# Nanobody design against RNA polymerase III subunit C25

Target, RNA polymerase III subunit C25 from Chlorophyta: MFILACLEDKIRVVPSDLDSKSITAVTSVIEQTYIDKVVADLGLVMSLYDVQQIEGGFIYPSEGSAHFQTKFRLVVFRPFVGEVIVGKLTKSSKEGLHVSVGFFDDIFIPEYSLQEPSFFNEAEQLWFWKFDGNEMYMDLDEPIRFRVKDLKFKPTPLPAALKDAAAEDSLPGTAANPFAPMEVIGEINEDGLGLLNWWQEGGDAMED

Starting nanobody (numbered sequentially, not by an antibody scheme): EVQLVESGGGLVQAGGSLRLSCVASGITLSDDAMAWYRQPPGNERDWVATIFLEFPKYADSVKGRFTVSRDNAKNTLYLQMNSLEPEDTATYYCWDFDSIIWGQGTLVTVSS

The predicted pose of the binder on its target:
Amino acid sequence: MFILACLEDKIRVVPSDLDSKSITAVTSVIEQTYIDKVVADLGLVMSLYDVQQIEGGFIYPSEGSAHFQTKFRLVVFRPFVGEVIVGKLTKSSKEGLHVSVGFFDDIFIPEYSLQEPSFFNEAEQLWFWKFDGNEMYMDLDEPIRFRVKDLKFKPTPLPAALKDAAAEDSLPGTAANPFAPMEVIGEINEDGLGLLNWWQEGGDAMED
Amino acid sequence: EVQLVESGGGLVQAGGSLRLSCVASGITLSDDAMAWYRQPPGNERDWVATIFLEFPKYADSVKGRFTVSRDNAKNTLYLQMNSLEPEDTATYYCWDFDSIIWGQGTLVTVSS
């Protein structure tokens, strides 16, 4: 669920920040660039773990900015396929269930990944699983255990400000956006998955 | 047997402080991602904070007032709660993402 990722990047430090120590200035720029962002094909950046290497500090005469080649490690939220996670069931619709883990909300369980047989109650706007003569409702705000089925990253266009910076000698594709939203696709269609209260001792869907 | 046991809850005046503890047994917490959740009376369980290694994240409602930390030598997760408000009244639970278990909870009541 959480990993350390090693990245290399060229970090630009603006003139107003050059009066600090190089490690402090570079660390601040890395944090501003990555924290709380989803890096495409990687995941949600939670924190900077460390800066392993800093090289350069070359000042460009026309800008007065310093440029550093860096290696650093990020703490990243990246679920793996097959991982079992518990979240809070936040929304329900005919299409499926929405789940949150607090710091990340883009978790979806499609209706075809629910227990069989499951049905959608139009009046209550809730799903329920029929098990052993009981209607096991998927109540909102309950803890839900799901298995990760897939991760999806949606490419997004590069912001106009970054396009302008890249445009002087740009080639097709040189303005690729390194950040993209992540969606986690889950499933609950196995024994022990779904609402936690289904499987506790004295629950309706008892497990031993 | 794997268990999480929360403690340190109680009654405190608004503006006061409490420190919650979550002691683990049957597992070692060294690198586990862990969290604090809370359930206000008659309401849903809400996320408060997560910690992975030594790096915390906080819900906006508690940022700057609460601090999550761990002591791996004592196998214990902590939540330092400062500047408490009546809306912080809840049962507080610790959660371990690797073992997928809850503690029993500890009640915090903040009086105005």

All structures and binding outcomes below were predicted by computation rather than measured.

## 1. Positions 52 and 55

The first mutant changed phenylalanine 52 to tryptophan and phenylalanine 55 to leucine, both in CDR2. Phe52 had rested on the target's Phe2 and Val75, and Phe55 on its Ser47, Tyr49 and Val75. Following these mutations, the nanobody was predicted to bind more strongly, and this mutant became the baseline.

Trp52 kept the old contacts and also reached Ile3 and Leu4, while Leu55 lost Val75. The larger ring may have covered this hydrophobic patch better, though the pair left individual contributions unclear.

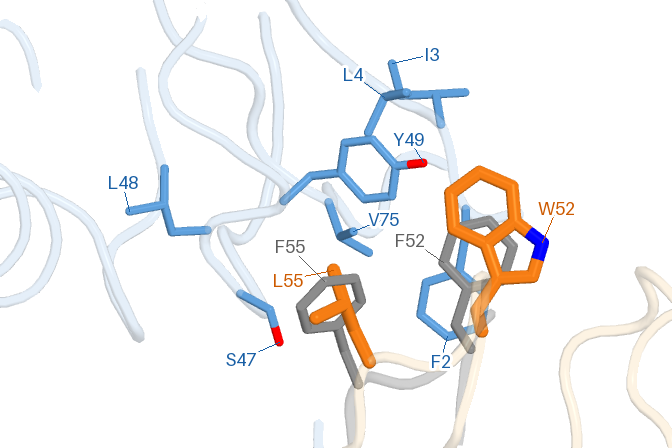
Phenylalanine 52 to tryptophan and phenylalanine 55 to leucine near target Phe2, Tyr49 and Val75, with old side chains gray, new ones orange and target residues blue. In every panel, a dashed line is a polar contact in that particular model; a bond that most other predictions lack is treated as absent in the text.

## 2. Position 52

Tryptophan 52, which lay against the target's Phe2, Ile3, Leu4 and Val75, was changed to leucine. Upon this mutation, the modelled complex formed far less readily, and the baseline stood.

No reliable binding arrangement emerged. Leucine is hydrophobic too, so the site probably needed the breadth of an aromatic ring.

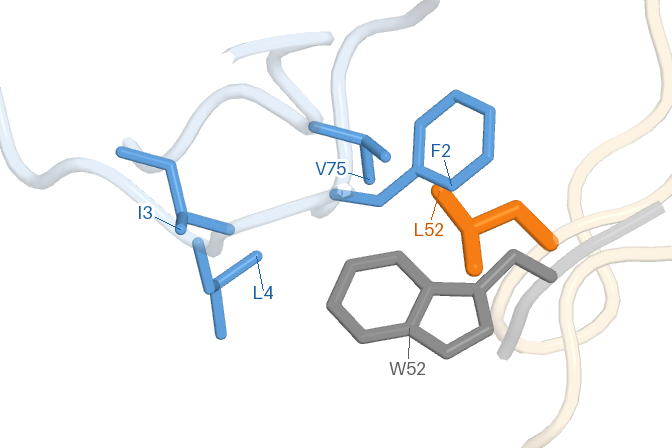
Tryptophan 52 to leucine, with target Phe2, Ile3, Leu4 and Val75.

## 3. Position 52

Next came tryptophan 52 to tyrosine, at the same patch. The variant was expected to bind about on par with the baseline, which kept its tryptophan.

Tyr52 touched only the target's Phe2 and Val75. An aromatic ring on these two residues apparently mattered more than reaching Ile3 and Leu4.

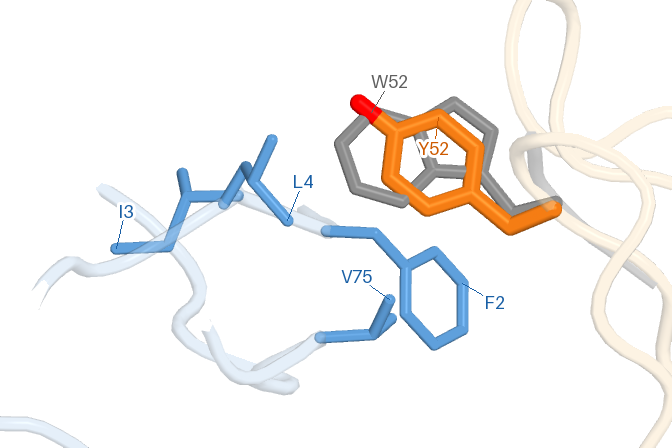
Tryptophan 52 to tyrosine, with target Phe2, Ile3, Leu4 and Val75.

## 4. Positions 53 and 55

This mutant combined leucine 53 to phenylalanine with leucine 55 to tryptophan. Both leucines had touched the target's Tyr49, with Leu53 also meeting Leu4 and Leu55 meeting Ser47. The pair greatly weakened predicted binding and was dropped.

The nanobody could not be placed with confidence. Two enlarged side chains may have crowded each other around Tyr49, but either alone could have been responsible.

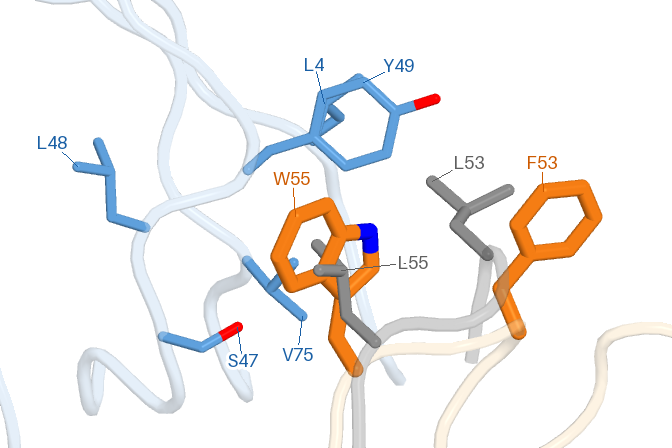
Leucine 53 to phenylalanine and leucine 55 to tryptophan, with target Leu4, Ser47, Tyr49 and Val75.

## 5. Positions 97 and 100

In CDR3, phenylalanine 97 to tyrosine was paired with isoleucine 100 to glycine. Phe97 had sat against the target's Met1, Phe2 and Phe103, and Ile100 against its Val84. Computed binding increased, and both mutations entered the baseline.

Tyr97 contacted Met1, Val101 and Phe103 and hydrogen-bonded to the Val101 backbone, while Gly100 only grazed the target. The nanobody's Trp95 and Trp102 gained contact with target Pro143, although its Tyr37 lost a hydrogen bond to Val101 and its Asp46 a salt bridge to Lys88. The new hydroxyl and the room left by glycine could each have helped.

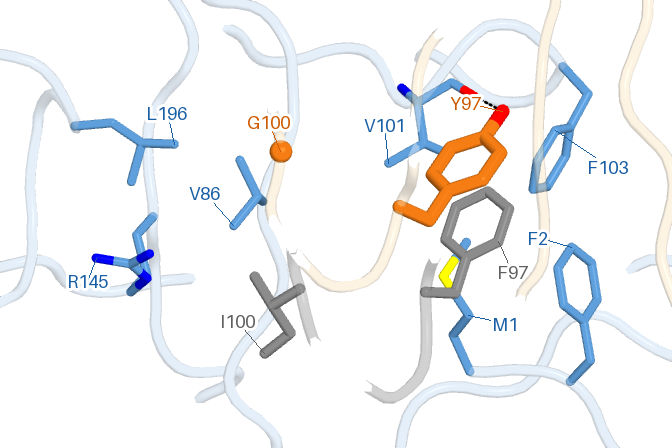
Phenylalanine 97 to tyrosine and isoleucine 100 to glycine, with target Met1, Val86, Val101 and Phe103.

## 6. Positions 57 and 99

The mutations were lysine 57 to proline in CDR2 and serine 99 to asparagine in CDR3. Lys57 had formed a salt bridge with the target's Asp36 and leaned on Met46, whereas Ser99 merely brushed Arg145 and Leu196. The predicted binding outlook was strongly negative, and neither was kept.

Pro57 still met Met46 but lost the salt bridge, and Asn99 remained peripheral. New polar contacts from the nanobody's Tyr37 and Glu44 did not compensate. The lost charge or proline's backbone constraint was a plausible cause, though neither mutation was tested alone.

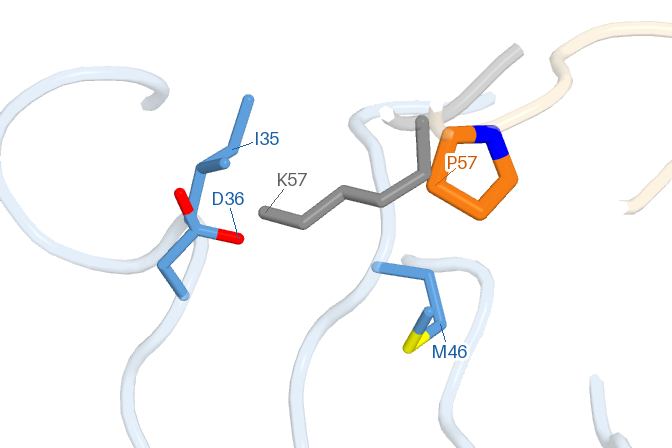
Lysine 57 to proline, with target Ile35, Asp36 and Met46.

## 7. Positions 53 and 97

This mutant carried leucine 53 to valine and tyrosine 97 to histidine. Leu53 had touched the target's Leu4 and Tyr49, and Tyr97 its Met1, Val101 and Phe103. Following these mutations, the nanobody was predicted to bind far more weakly, so the baseline remained.

No dependable complex was obtained. Both replacements were shorter and may have fallen short of their partners, but their effects could not be separated.

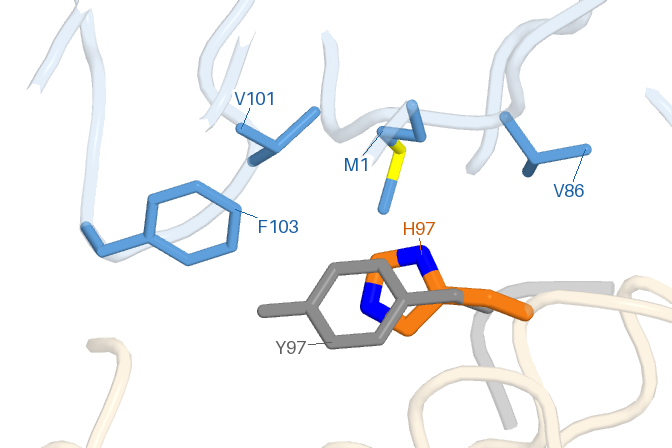
Tyrosine 97 to histidine, with target Met1, Val86, Val101 and Phe103.

## 8. Position 97

Tyrosine 97 to asparagine replaced the residue that hydrogen-bonded to the target's Val101 backbone. Upon this mutation, the modelled complex formed much less readily, and tyrosine stayed.

The nanobody's placement was uncertain. Asparagine can form hydrogen bonds, but presumably lacked the reach and the ring surface to pack against Met1 and Phe103.

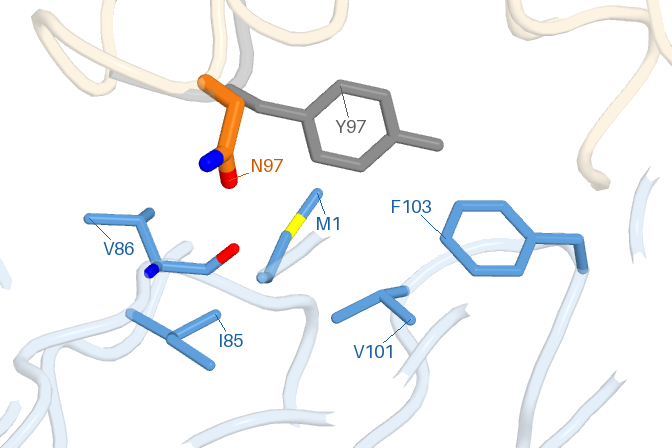
Tyrosine 97 to asparagine, with target Met1, Val86, Val101 and Phe103.

## 9. Position 53

Leucine 53, which contacted the target's Leu4 and Tyr49, was changed to isoleucine. The variant was expected to bind more weakly than the baseline and was set aside.

Ile53 made no consistent contact, and neighboring Trp52 lost target Ile3, although Leu55 gained Val75. Since the two residues are isomers, branching nearer the backbone probably suited this loop less well.

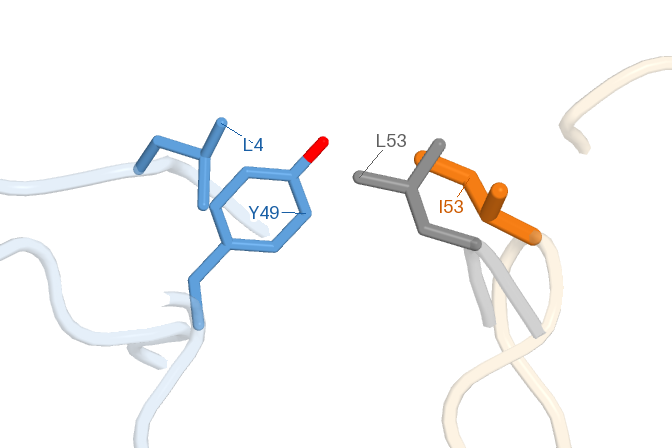
Leucine 53 to isoleucine, with target Leu4 and Tyr49.

## 10. Position 33

In CDR1, alanine 33, which sat against the target's Phe2, was changed to threonine. This left predicted binding essentially unchanged, and alanine was retained.

Thr33 added target Met1 and Leu55 picked up Val75, but Trp52 lost Ile3 and Leu53 lost Leu4. The gains and losses may have cancelled.

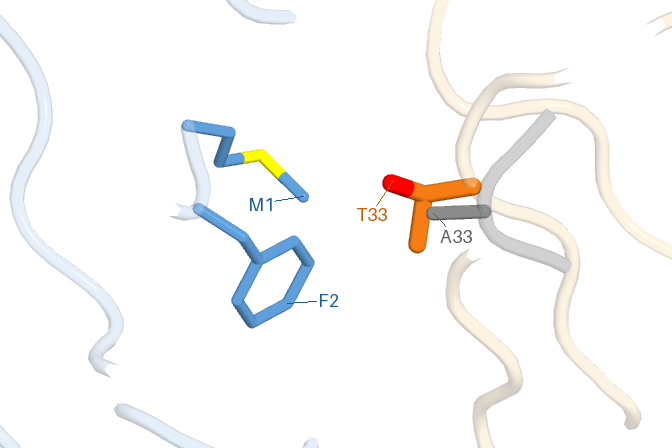
Alanine 33 to threonine, with target Met1 and Phe2.

## 11. Position 55

Leucine 55 to phenylalanine restored the starting residue where leucine had been touching the target's Tyr49. Computed binding increased, making this the new baseline.

Phe55 spanned Tyr49 and Val75, probably covering them better than leucine could, although Leu53 lost contact with target Leu4. This suggested that the first mutant had owed its gain to Trp52.

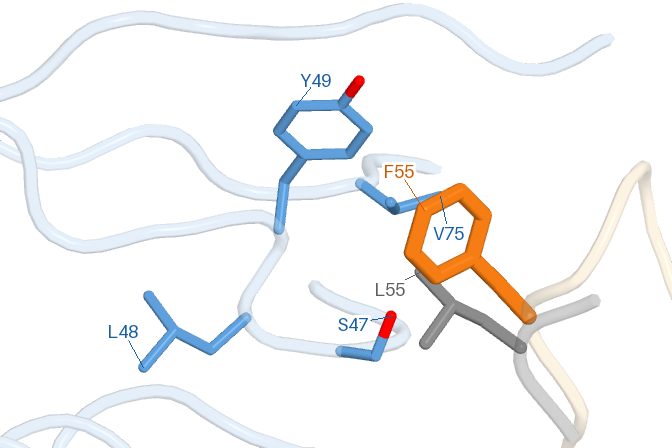
Leucine 55 to phenylalanine, with target Ser47, Tyr49 and Val75.

## 12. Position 97

Tyrosine 97 to glycine removed a side chain that lay against the target's Met1 and Val101. The predicted binding outlook was sharply negative, and the mutation was discarded.

No trustworthy binding mode appeared. As with asparagine, loss of the ring was the likely cause, perhaps compounded by a looser loop.

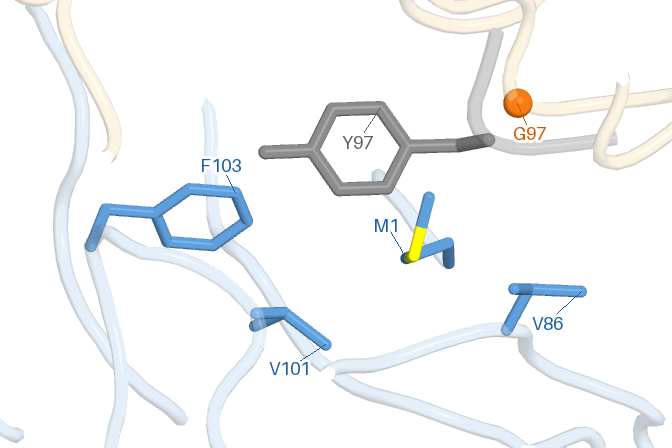
Tyrosine 97 to glycine, with target Met1, Val86, Val101 and Phe103.

## 13. Position 100

Glycine 100, in light contact with the target's Val86, Pro143 and Leu196, was changed to aspartate. Following this mutation, the nanobody was predicted to bind far more weakly, so glycine stayed.

The complex could not be modelled confidently. Isoleucine had been accommodated here at the start, so a charge among nonpolar neighbors was a likelier problem than size alone.

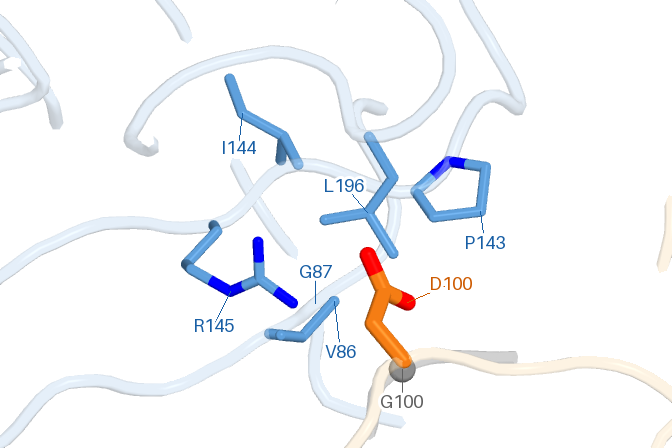
Glycine 100 to aspartate, laid onto the baseline's pose, with target Val86, Pro143, Arg145 and Leu196.

## 14. Position 30

Serine 30 in CDR1, which had no persistent target contact, was changed to aspartate. Upon this mutation, the modelled complex formed about as readily, and the baseline was unchanged.

Asp30 also stayed clear of the target, which probably explained the indifference.

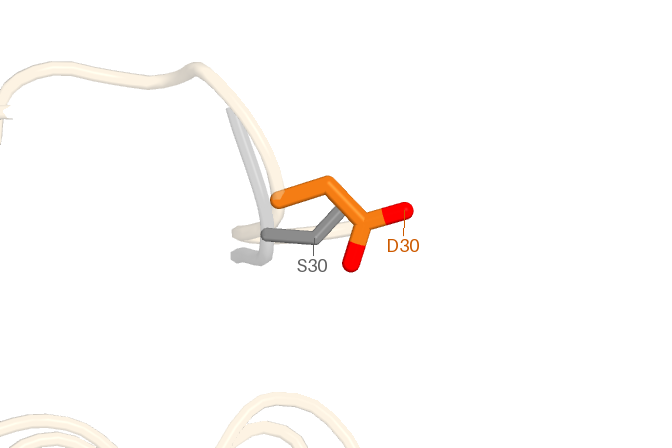
Serine 30 to aspartate, with no target residue close enough to be drawn.

## 15. Position 98

Aspartate 98 in CDR3, which only skimmed the target's Val86, was changed to histidine. The variant was expected to bind more strongly than the baseline and replaced it.

His98 lightly touched Glu83, Val84, Val86 and Arg145, and the nanobody's Arg45 gained a salt bridge with target Asp141. Removing a negative charge near Glu83 may have helped, but such faint contacts did not fully explain the gain.

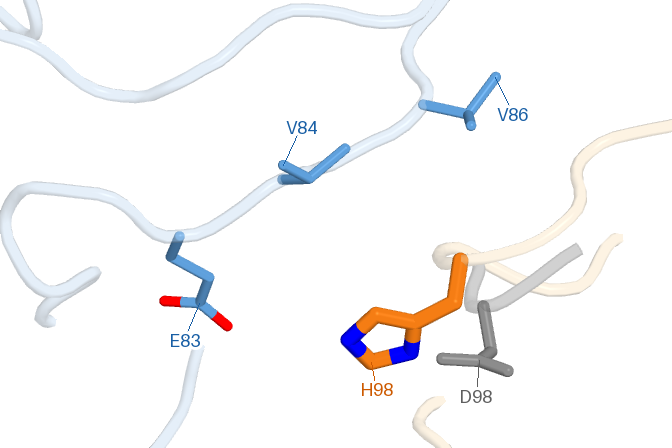
Aspartate 98 to histidine, with target Glu83, Val84 and Val86.

## What the predictions favored

Mutant 15 was the best design, with a confidently modelled interface and far stronger predicted binding than the start. It carried phenylalanine 52 to tryptophan, phenylalanine 97 to tyrosine, aspartate 98 to histidine and isoleucine 100 to glycine.

Final nanobody: EVQLVESGGGLVQAGGSLRLSCVASGITLSDDAMAWYRQPPGNERDWVATIWLEFPKYADSVKGRFTVSRDNAKNTLYLQMNSLEPEDTATYYCWDYHSGIWGQGTLVTVSS

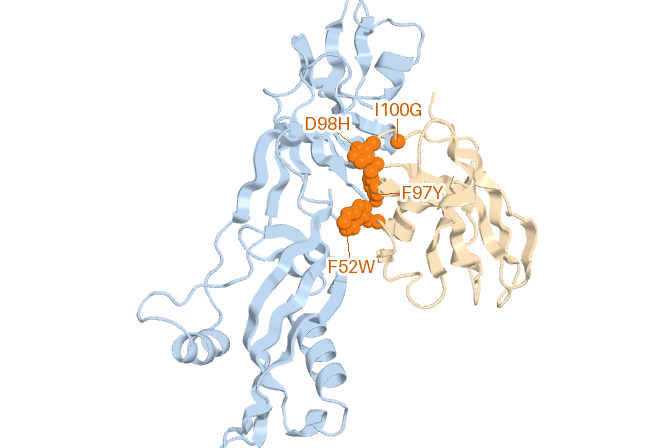
The final complex, with the target pale blue, the nanobody pale orange and side chains that differ from the start as orange spheres.

The predictions favored aromatic rings on the target's hydrophobic surface: tryptophan or tyrosine at nanobody position 52 against Phe2 and Val75, phenylalanine at 55 against Tyr49 and Val75, and tyrosine at 97 against Met1 and Val101, with its hydrogen bond to the target backbone. The nanobody's Trp47, Trp95 and Trp102, never varied, covered target Phe103, Val86 and Pro143, while its Lys57 and Arg45 paired with target Asp36 and Asp141.

Leucine was preferred to isoleucine at 53 despite making no firm contact in the final model, and positions 30 and 33 tolerated the changes tried. The predictions argued against losing the ring at 52 or 97 and against aspartate at 98 or 100. Enlarging 53 and 55 together, or placing proline at 57, was also disfavored, though on evidence from paired mutations only.